User: A phenylalanine sits on a loop in the binding site of this target, a bacterial phosphohistidine phosphatase. How does my 65-residue minibinder meet it?

The target sequence: MKKLFIVRHTTKQREVPNEYDYDTELTKEGIEKATQMAQKLALENHQIDLIVASPAVRTRHTAEIFAKELEYNKTIMLNEVLYMAFVNELIETITYTYDSVDSMLIVGHNPSLTALAVTLLGFKEKFEEGAIMQIDFNCDSWIDIDKNNAKLISYTIPK

The starting binder: VSRDRFDRTDNEGLEGLSPIEKRIARFRRFFFFALSRDFTDEEEAELVEVHLEMEEEYMAWKRSQ

Backbone model:
């Protein structure tokens, strides 16, 4: 059994010119929402073995908030692919994870996260900012994950 | 909605690329635009459709390499 937690970064600053998007920060409200969502996840007592984030400021900051609340003491792995990923690139990133990792959390962006959920689950909604999705895969290796062994366990939206 | 709204790139700097390589490059530029804006629910649904269509084209191109 492999567990994937998918997080979309929370509320970012107002529209920013394209050339500055990488450095767009979370709002105060975004930080508060990320903290609340991370605390809610922490109450479920999951052991998160690996956190991977897009290196954009907003996704990195979201991942740092989750790491803190989950008492995750390892390095957050930054992967530039997650910033502008096609679905196959997201899946490749996940499948190349070492099998010593049983539970991983990724922090990314739309439209990529919604497209991933559509592809793996047939998900019918958009992936909301700050939402947490848990997908369990009925397999023993990340290399074997696909839509046929994926199961939506939970999808939690911030209030 | 016209794909022109979500494909705001042109062929500048793409000379010498094959037609599919140009389309992939324009879609990567569109991704950057999509990441930088707030969109309505309908616009986000259209973005997901475009993303999935470009995904299919990208995968077809990769298999042909």
């Amino acid at each position: 059994m492999k567990k994937l937690f998918i997080v979309r970064h929370t509320t970012k600053q107002r529209e920013v010119p394209n050339e500055y998007d990488y450095d767009t920060e979370l709002t105060k409200e975004g930080i508060e929402k990320a903290t609340q969502m991370a605390q809610k996840l922490a109450l479920e007592n999951h052991q998160i073995d690996l956190i991977v984030a897009s290196p954009a400021v907003r996704t990195r900051h979201t991942a740092e908030i989750f790491a803190k609340e989950l008492e995750y003491n390892k390095t957050i792995m930054l992967n530039e692919v997650l910033y502008m990923a096609f679905v196959n690139e997201l899946i490749e990133t996940i499948t190349y994870t070492y099998d010593s990792v049983d539970s991983m959390l990724i922090v990314g962006h739309n439209p990529s996260l919604t497209a991933l959920a559509v592809t793996l689950l047939g998900f019918k909604e958009k992936f909301e900012e700050g939402a947490i999705m848990q997908i369990d895969f009925n397999c023993d290796s990340w290399i074997d994950i696909d839509k046929n062994n994926a199961k939506l366990i939970s999808y939690t939206i911030p209030k | 909605v016209s794909r022109d709204r979500f494909d705001r790139t042109d062929n500048e700097g793409l000379e010498g690329l094959s037609p599919i390589e140009k389309r992939i490059a324009r879609f990567r530029r569109f991704f950057f635009f999509a990441l930088s804006r707030d969109f309505t629910d309908e616009e986000e649904a259209e973005l997901v459709e475009v993303h999935l269509e470009m995904e299919e084209e990208y995968m077809a191109w990769k298999r042909s390499q």

Advisor: That is target F86, and binder H51, M54, E55 and Y58, all on helix 2, lie against it. These structures and binding outcomes are computed, so experiments could tell a different story. Each trial compares a mutation with the parent, meaning the best design so far.

User: Up, down, or flat: predicted binding after E to P at binder position 55?

Advisor: Down. E55 rests against target F86, V87 and N88 and hydrogen bonds to the backbone of V87 and N88. With proline, the binder has no reliable placement. Proline cannot make those side-chain bonds and probably distorts helix 2.

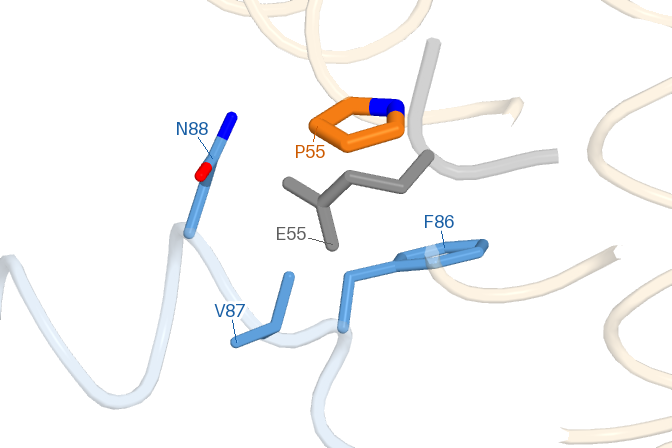
E to P at position 55 beside target F86, V87 and N88, with the old side chain gray, the new one orange and target residues blue. The close-ups each come from a single predicted structure, whose polar contacts are dashed; the text counts only contacts that most of the models share.

User: Is R to I at position 28 predicted to hold the target more firmly than the parent does?

Advisor: No, less firmly. R28, on helix 1, hydrogen bonds to the backbone of target M84, and the variant's position on the target is uncertain. Isoleucine is shorter and has no side-chain donor, which may explain the loss.

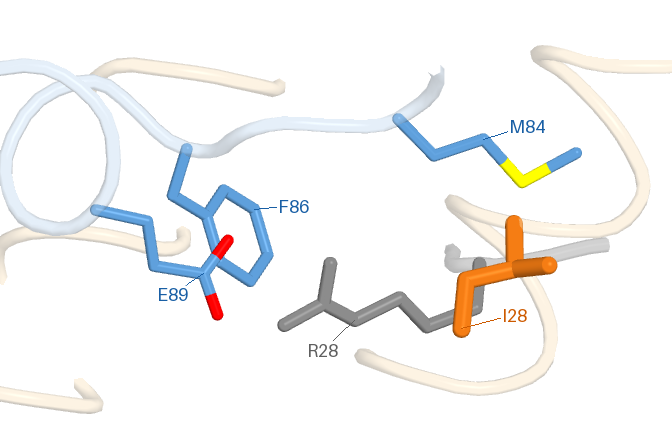
R to I at position 28, overlaid on the parent's pose, with target M84, F86 and E89.

User: Predict which way Y to N at position 58 shifts affinity.

Advisor: Downward; predicted affinity drops. Y58 leans on target F86, whereas the asparagine variant finds no convincing fit. A small amide probably cannot replace the broad surface that one aromatic ring offers another.

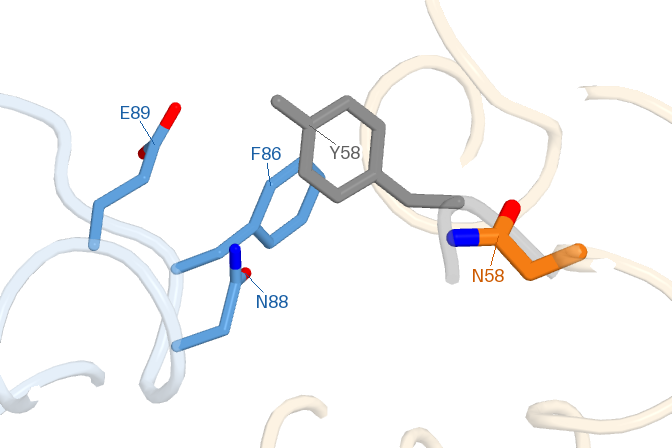
Y to N at position 58, overlaid on the parent's pose, with target F86, N88 and E89.

User: Is modelled binding up, down, or flat after K to Y at position 62?

Advisor: Flat. Neither side chain keeps in touch with the target from this spot near the end of helix 2, so the chemistry here seems to matter little. The parent keeps lysine.

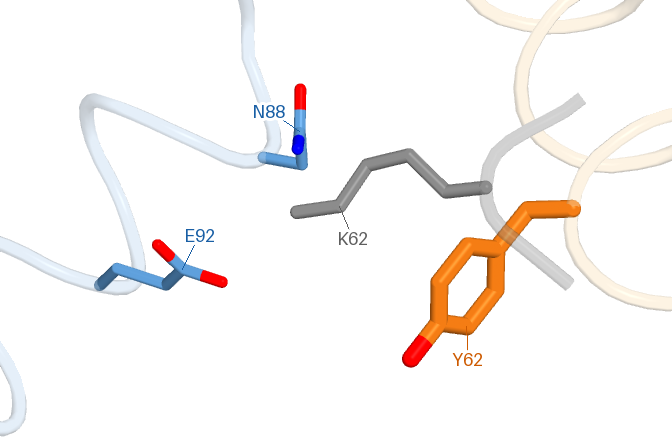
K to Y at position 62, with target N88 and E92.

User: I'm curious whether E to W at position 44 leaves the target more firmly bound in the predictions.

Advisor: No, less firmly. From helix 2, E44 forms salt bridges with target R8 and K126 and a hydrogen bond to N110. The tryptophan variant cannot be placed with confidence, plausibly because a bulky, neutral ring is a poor match for this positive patch.

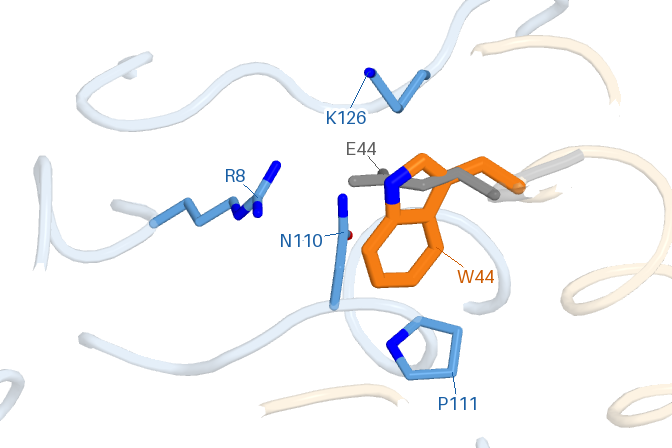
E to W at position 44, with target R8, N110, P111 and K126.

User: Which way is V to H at position 48 expected to move affinity?

Advisor: Downward; it is expected to fall. V48, on helix 2, nestles against T114 and A115 of a target helix. Histidine leaves the binding arrangement unresolved, and may be too large and polar for that space.

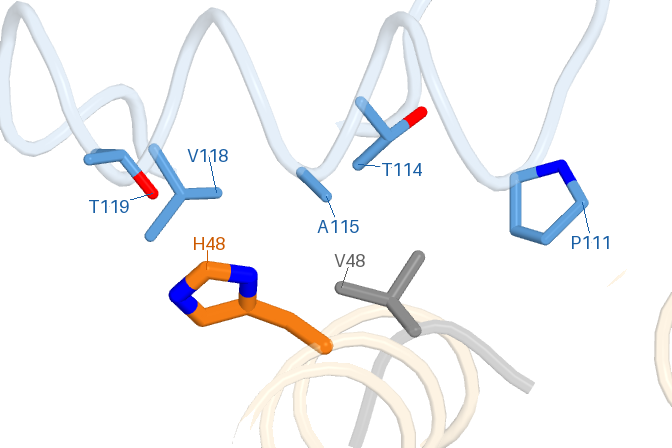
V to H at position 48, with target P111, T114, A115, V118 and T119.

User: Up, down, or flat: computed binding after E to V at position 44?

Advisor: Down. Valine cannot reproduce glutamate's bonds to target R8, K126 and N110, and no dependable complex emerges. Small and large nonpolar side chains both fare worse, which points to the missing carboxylate more than to size.

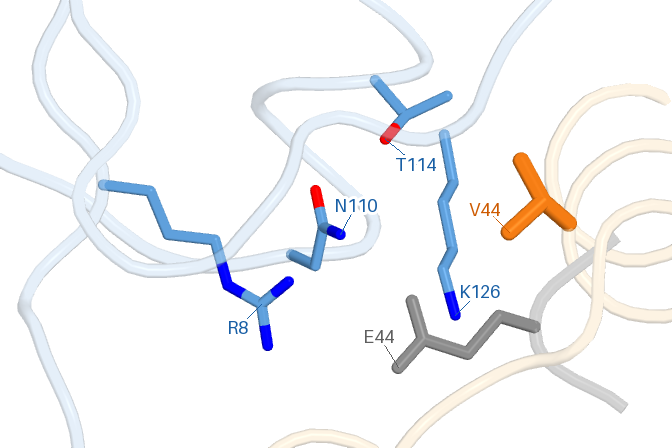
E to V at position 44, with target R8, N110, T114 and K126.

User: Does E to N at position 55 give a firmer predicted hold than the parent's?

Advisor: Yes, firmer. N55 keeps the packing against target F86, V87 and N88 and the bonds to the V87 and N88 backbone, and adds a hydrogen bond to N88. An amide both donates and accepts, which probably suits this spot.

Elsewhere, binder H51 gains a bond to the target's V87 backbone and binder Y58 meets target E89, while binder R28 loses its bond to target M84. This variant becomes the parent.

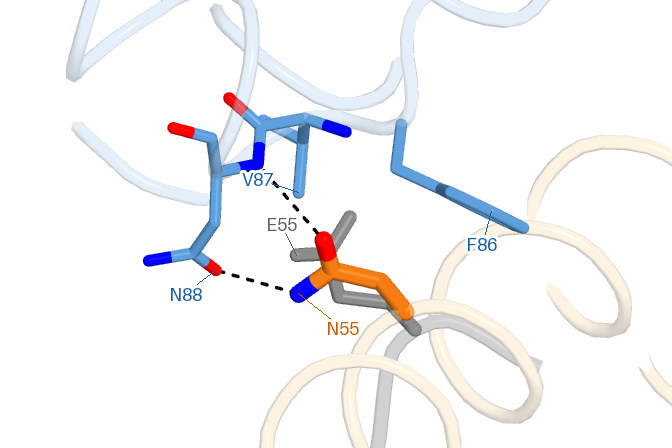
E to N at position 55, with target F86, V87 and N88.

User: Predict how E to R at position 44 shifts affinity.

Advisor: Downward; predicted affinity falls. In this parent, E44 simply lies against target K126, and with arginine the binder has no clear seat. A positive charge near target K126 and R8 is probably repelled.

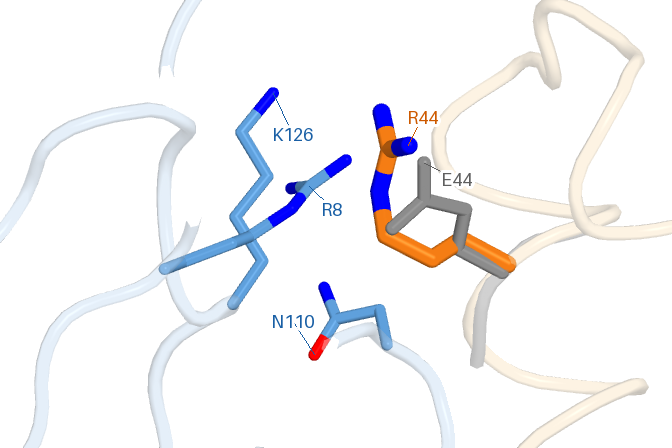
E to R at position 44, with target R8, N110 and K126.

User: After M to R at position 54, is predicted binding up, down, or flat?

Advisor: Down. M54 presses on target F86, but how the arginine variant would sit is unclear. The ring seems to prefer a nonpolar neighbour here, perhaps because partly burying a charge is costly.

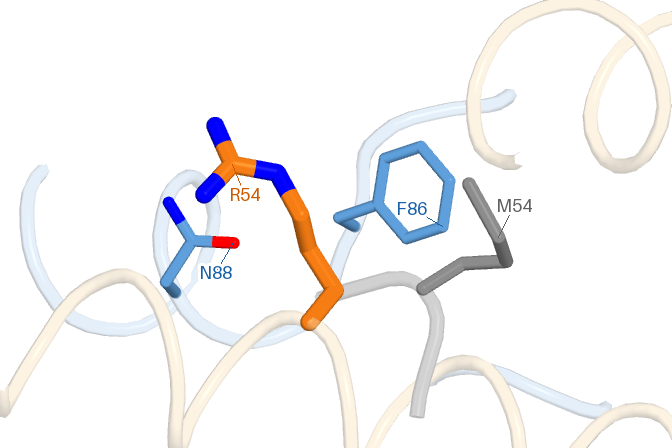
M to R at position 54, with target F86 and N88.

User: Would you expect F to D at position 31 to leave the target more firmly bound?

Advisor: No, about as firmly, by prediction. F31, on helix 1, covers target M84 and P111, while aspartate only grazes these and A85. Binder H51 gains a bond to the target's A85 backbone but loses its F86 packing and its V87 backbone bond. The aromatic ring appears dispensable, though the parent stays unchanged.

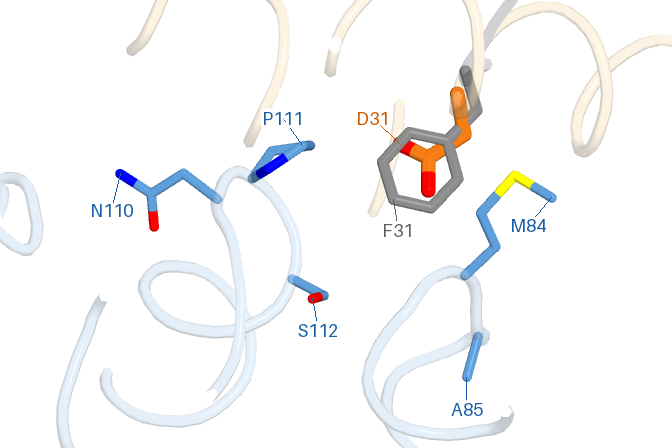
F to D at position 31, with target M84, A85, N110, P111 and S112.

User: In which direction does F to M at position 31 move computed affinity?

Advisor: Upward; computed affinity rises. Methionine touches target M84 and P111 just as phenylalanine does, so the contacts alone do not explain the gain. A flexible nonpolar chain may fit more comfortably than a rigid ring while offering packing that aspartate lacks. M31 joins N55 in the parent.

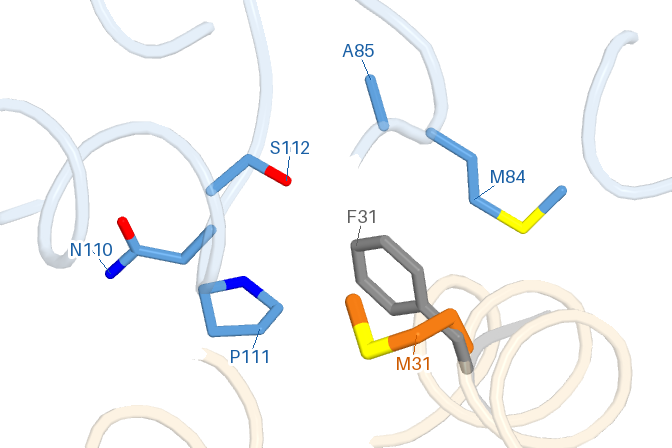
F to M at position 31, with target M84, A85, N110, P111 and S112.

User: Up, down, or flat: modelled binding after R to I at position 23?

Advisor: Up, by a large margin. R23, on helix 1, has no lasting contact with the target, whereas isoleucine sits against target F86. Binder F27 also gains target A85, and binder F30 and A34 reach target P111. In exchange, binder I24 and R28 leave F86, and R28 loses a salt bridge to target E89.

A nonpolar side chain here may let helix 1 settle into a better position. The mutation is carried forward.

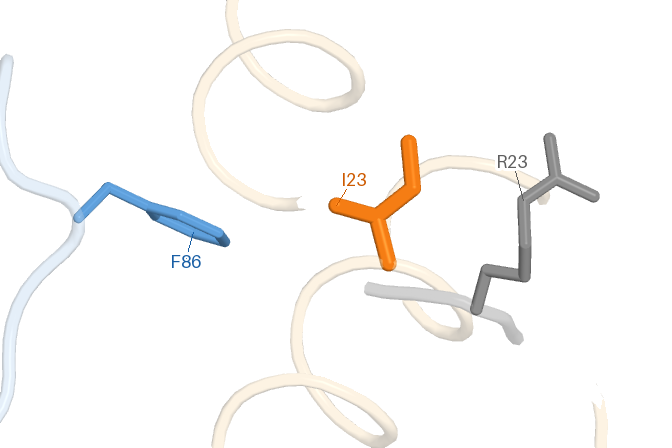
R to I at position 23, with the old binder overlaid on the new pose beside target F86.

User: I wonder whether N to L at position 55 tightens the predicted hold on the target.

Advisor: No, it loosens it. Leucine still touches target F86 and N88 but gives up the V87 packing and asparagine's hydrogen bonds. Binder H51 gains a bond to the target's V87 backbone while losing P111 and S112. The side chains are similar in size, so the amide is probably what matters.

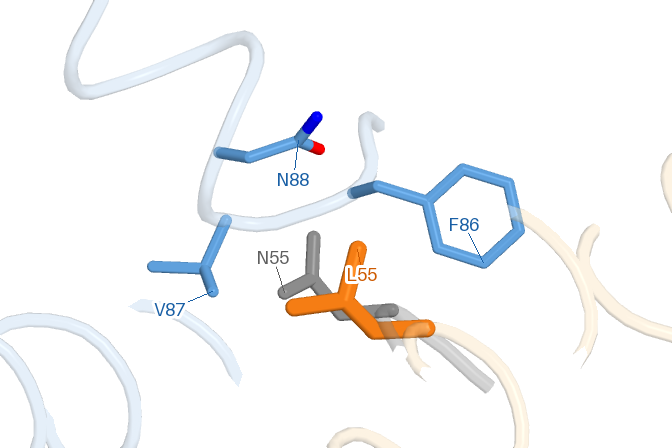
N to L at position 55, with target F86, V87 and N88.

User: Predict the direction in which S to H at position 36 shifts affinity.

Advisor: Neither direction; predicted affinity is about unchanged. Both helix 1 residues lie against target N18 and D21, with serine bonding to N18 and histidine to its backbone. Binder F32 loses touch with target M84. The exchange looks roughly even, and S36 stays.

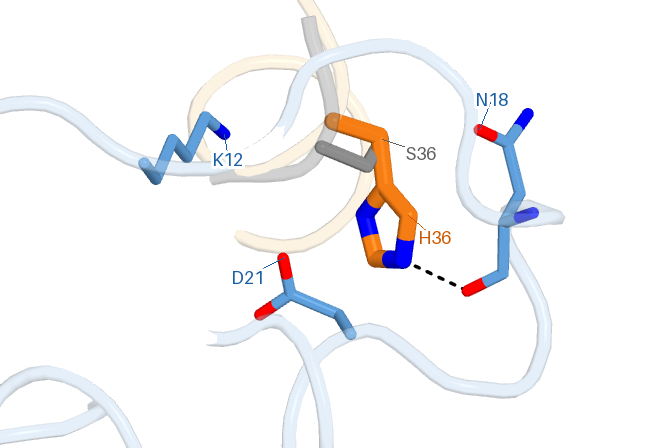
S to H at position 36, with target K12, N18 and D21.

User: Is computed binding up, down, or flat after F to Y at position 27?

Advisor: Down. F27, on helix 1, rests on target A85 and F86. Tyrosine keeps these, adds M84, and hydrogen bonds to the backbone along that stretch. However, binder H51 loses its packing on target F86 and its bond to S112, while gaining one to the V87 backbone. Burying the hydroxyl and disturbing H51 may cost more than the new bonds return.

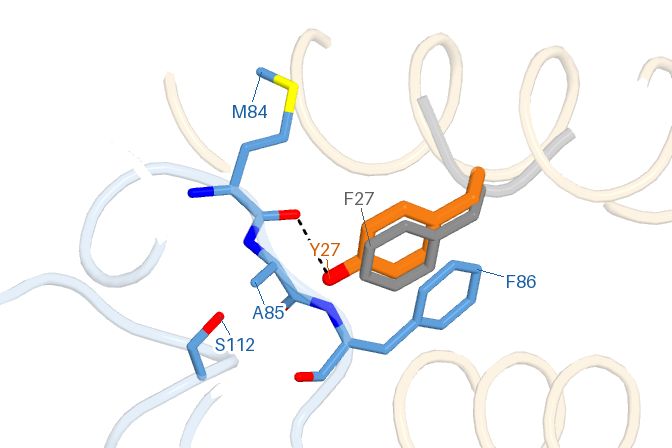
F to Y at position 27, with target M84, A85, F86 and S112.

User: Is E to D at position 44 predicted to bind the target more firmly than the parent?

Advisor: No, about as firmly. Aspartate keeps the packing and salt bridge with target K126 but lacks glutamate's links to R8 and N110. Set beside tryptophan, valine and arginine, this suggests that negative charge matters more than reach. E44 is retained.

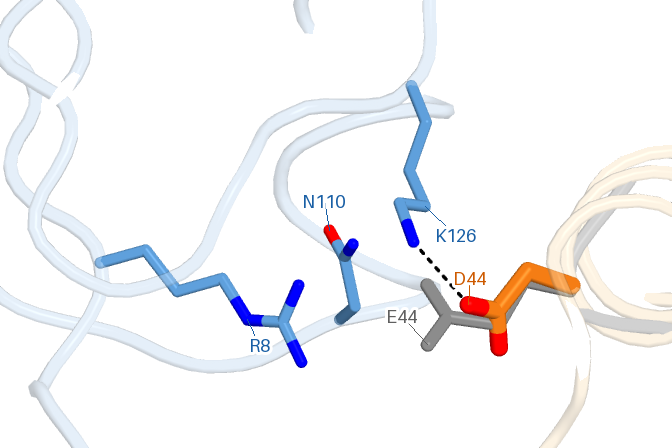
E to D at position 44, with target R8, N110 and K126.

User: Which way should L to F at position 52 move predicted affinity?

Advisor: Neither way; it is expected to stay about level. L52, on helix 2, contacts target A115 and V118, and phenylalanine extends to V87 as well. There seems to be room for the ring but little benefit, so the parent keeps leucine.

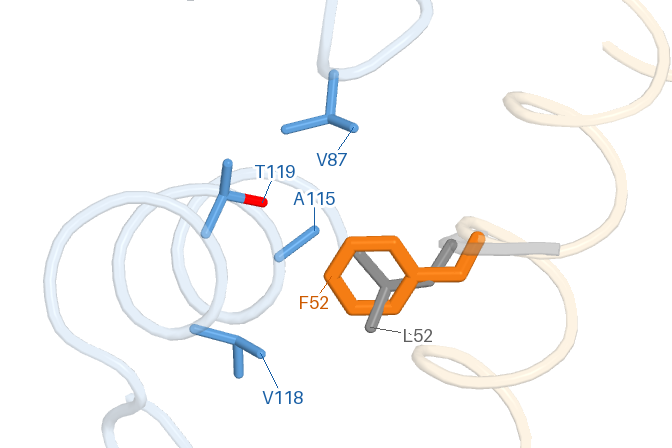
L to F at position 52, with target V87, A115, V118 and T119.

User: Which design comes out best overall?

Advisor: The best predicted design is: VSRDRFDRTDNEGLEGLSPIEKIIARFRRFMFFALSRDFTDEEEAELVEVHLEMNEEYMAWKRSQ

It carries E to N at position 55, F to M at position 31 and R to I at position 23. It is predicted to bind far better than the start, with a confidently modelled interface.

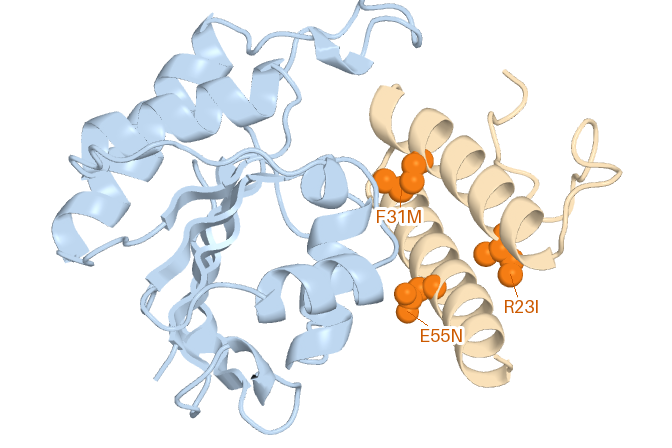
The final complex, with the target pale blue, the binder pale orange and the side chains that differ from the start as orange spheres.

User: What does this target want from a binder?

Advisor: The predictions favor nonpolar and aromatic surfaces around target F86, supplied by binder I23, F27, H51 and Y58. They also favor methionine at binder position 31, beside target M84, and compact valine at 48, against target P111 and T114. Binder position 52 accepts leucine or phenylalanine.

The preferred polar partners are asparagine at binder position 55, bonding to target V87 and N88, and an acidic side chain at 44, facing target K126. The bond from binder H51 to target S112 may also be worth protecting, though no trial isolates it. The mutations at binder positions 36 and 62 make little difference.

On the binder, the predictions argue against proline or leucine at 55, nonpolar or positive residues at 44, histidine at 48, arginine at 54, asparagine at 58 and isoleucine at 28. They also disfavor tyrosine at 27, where extra hydrogen bonds come with weaker predicted binding.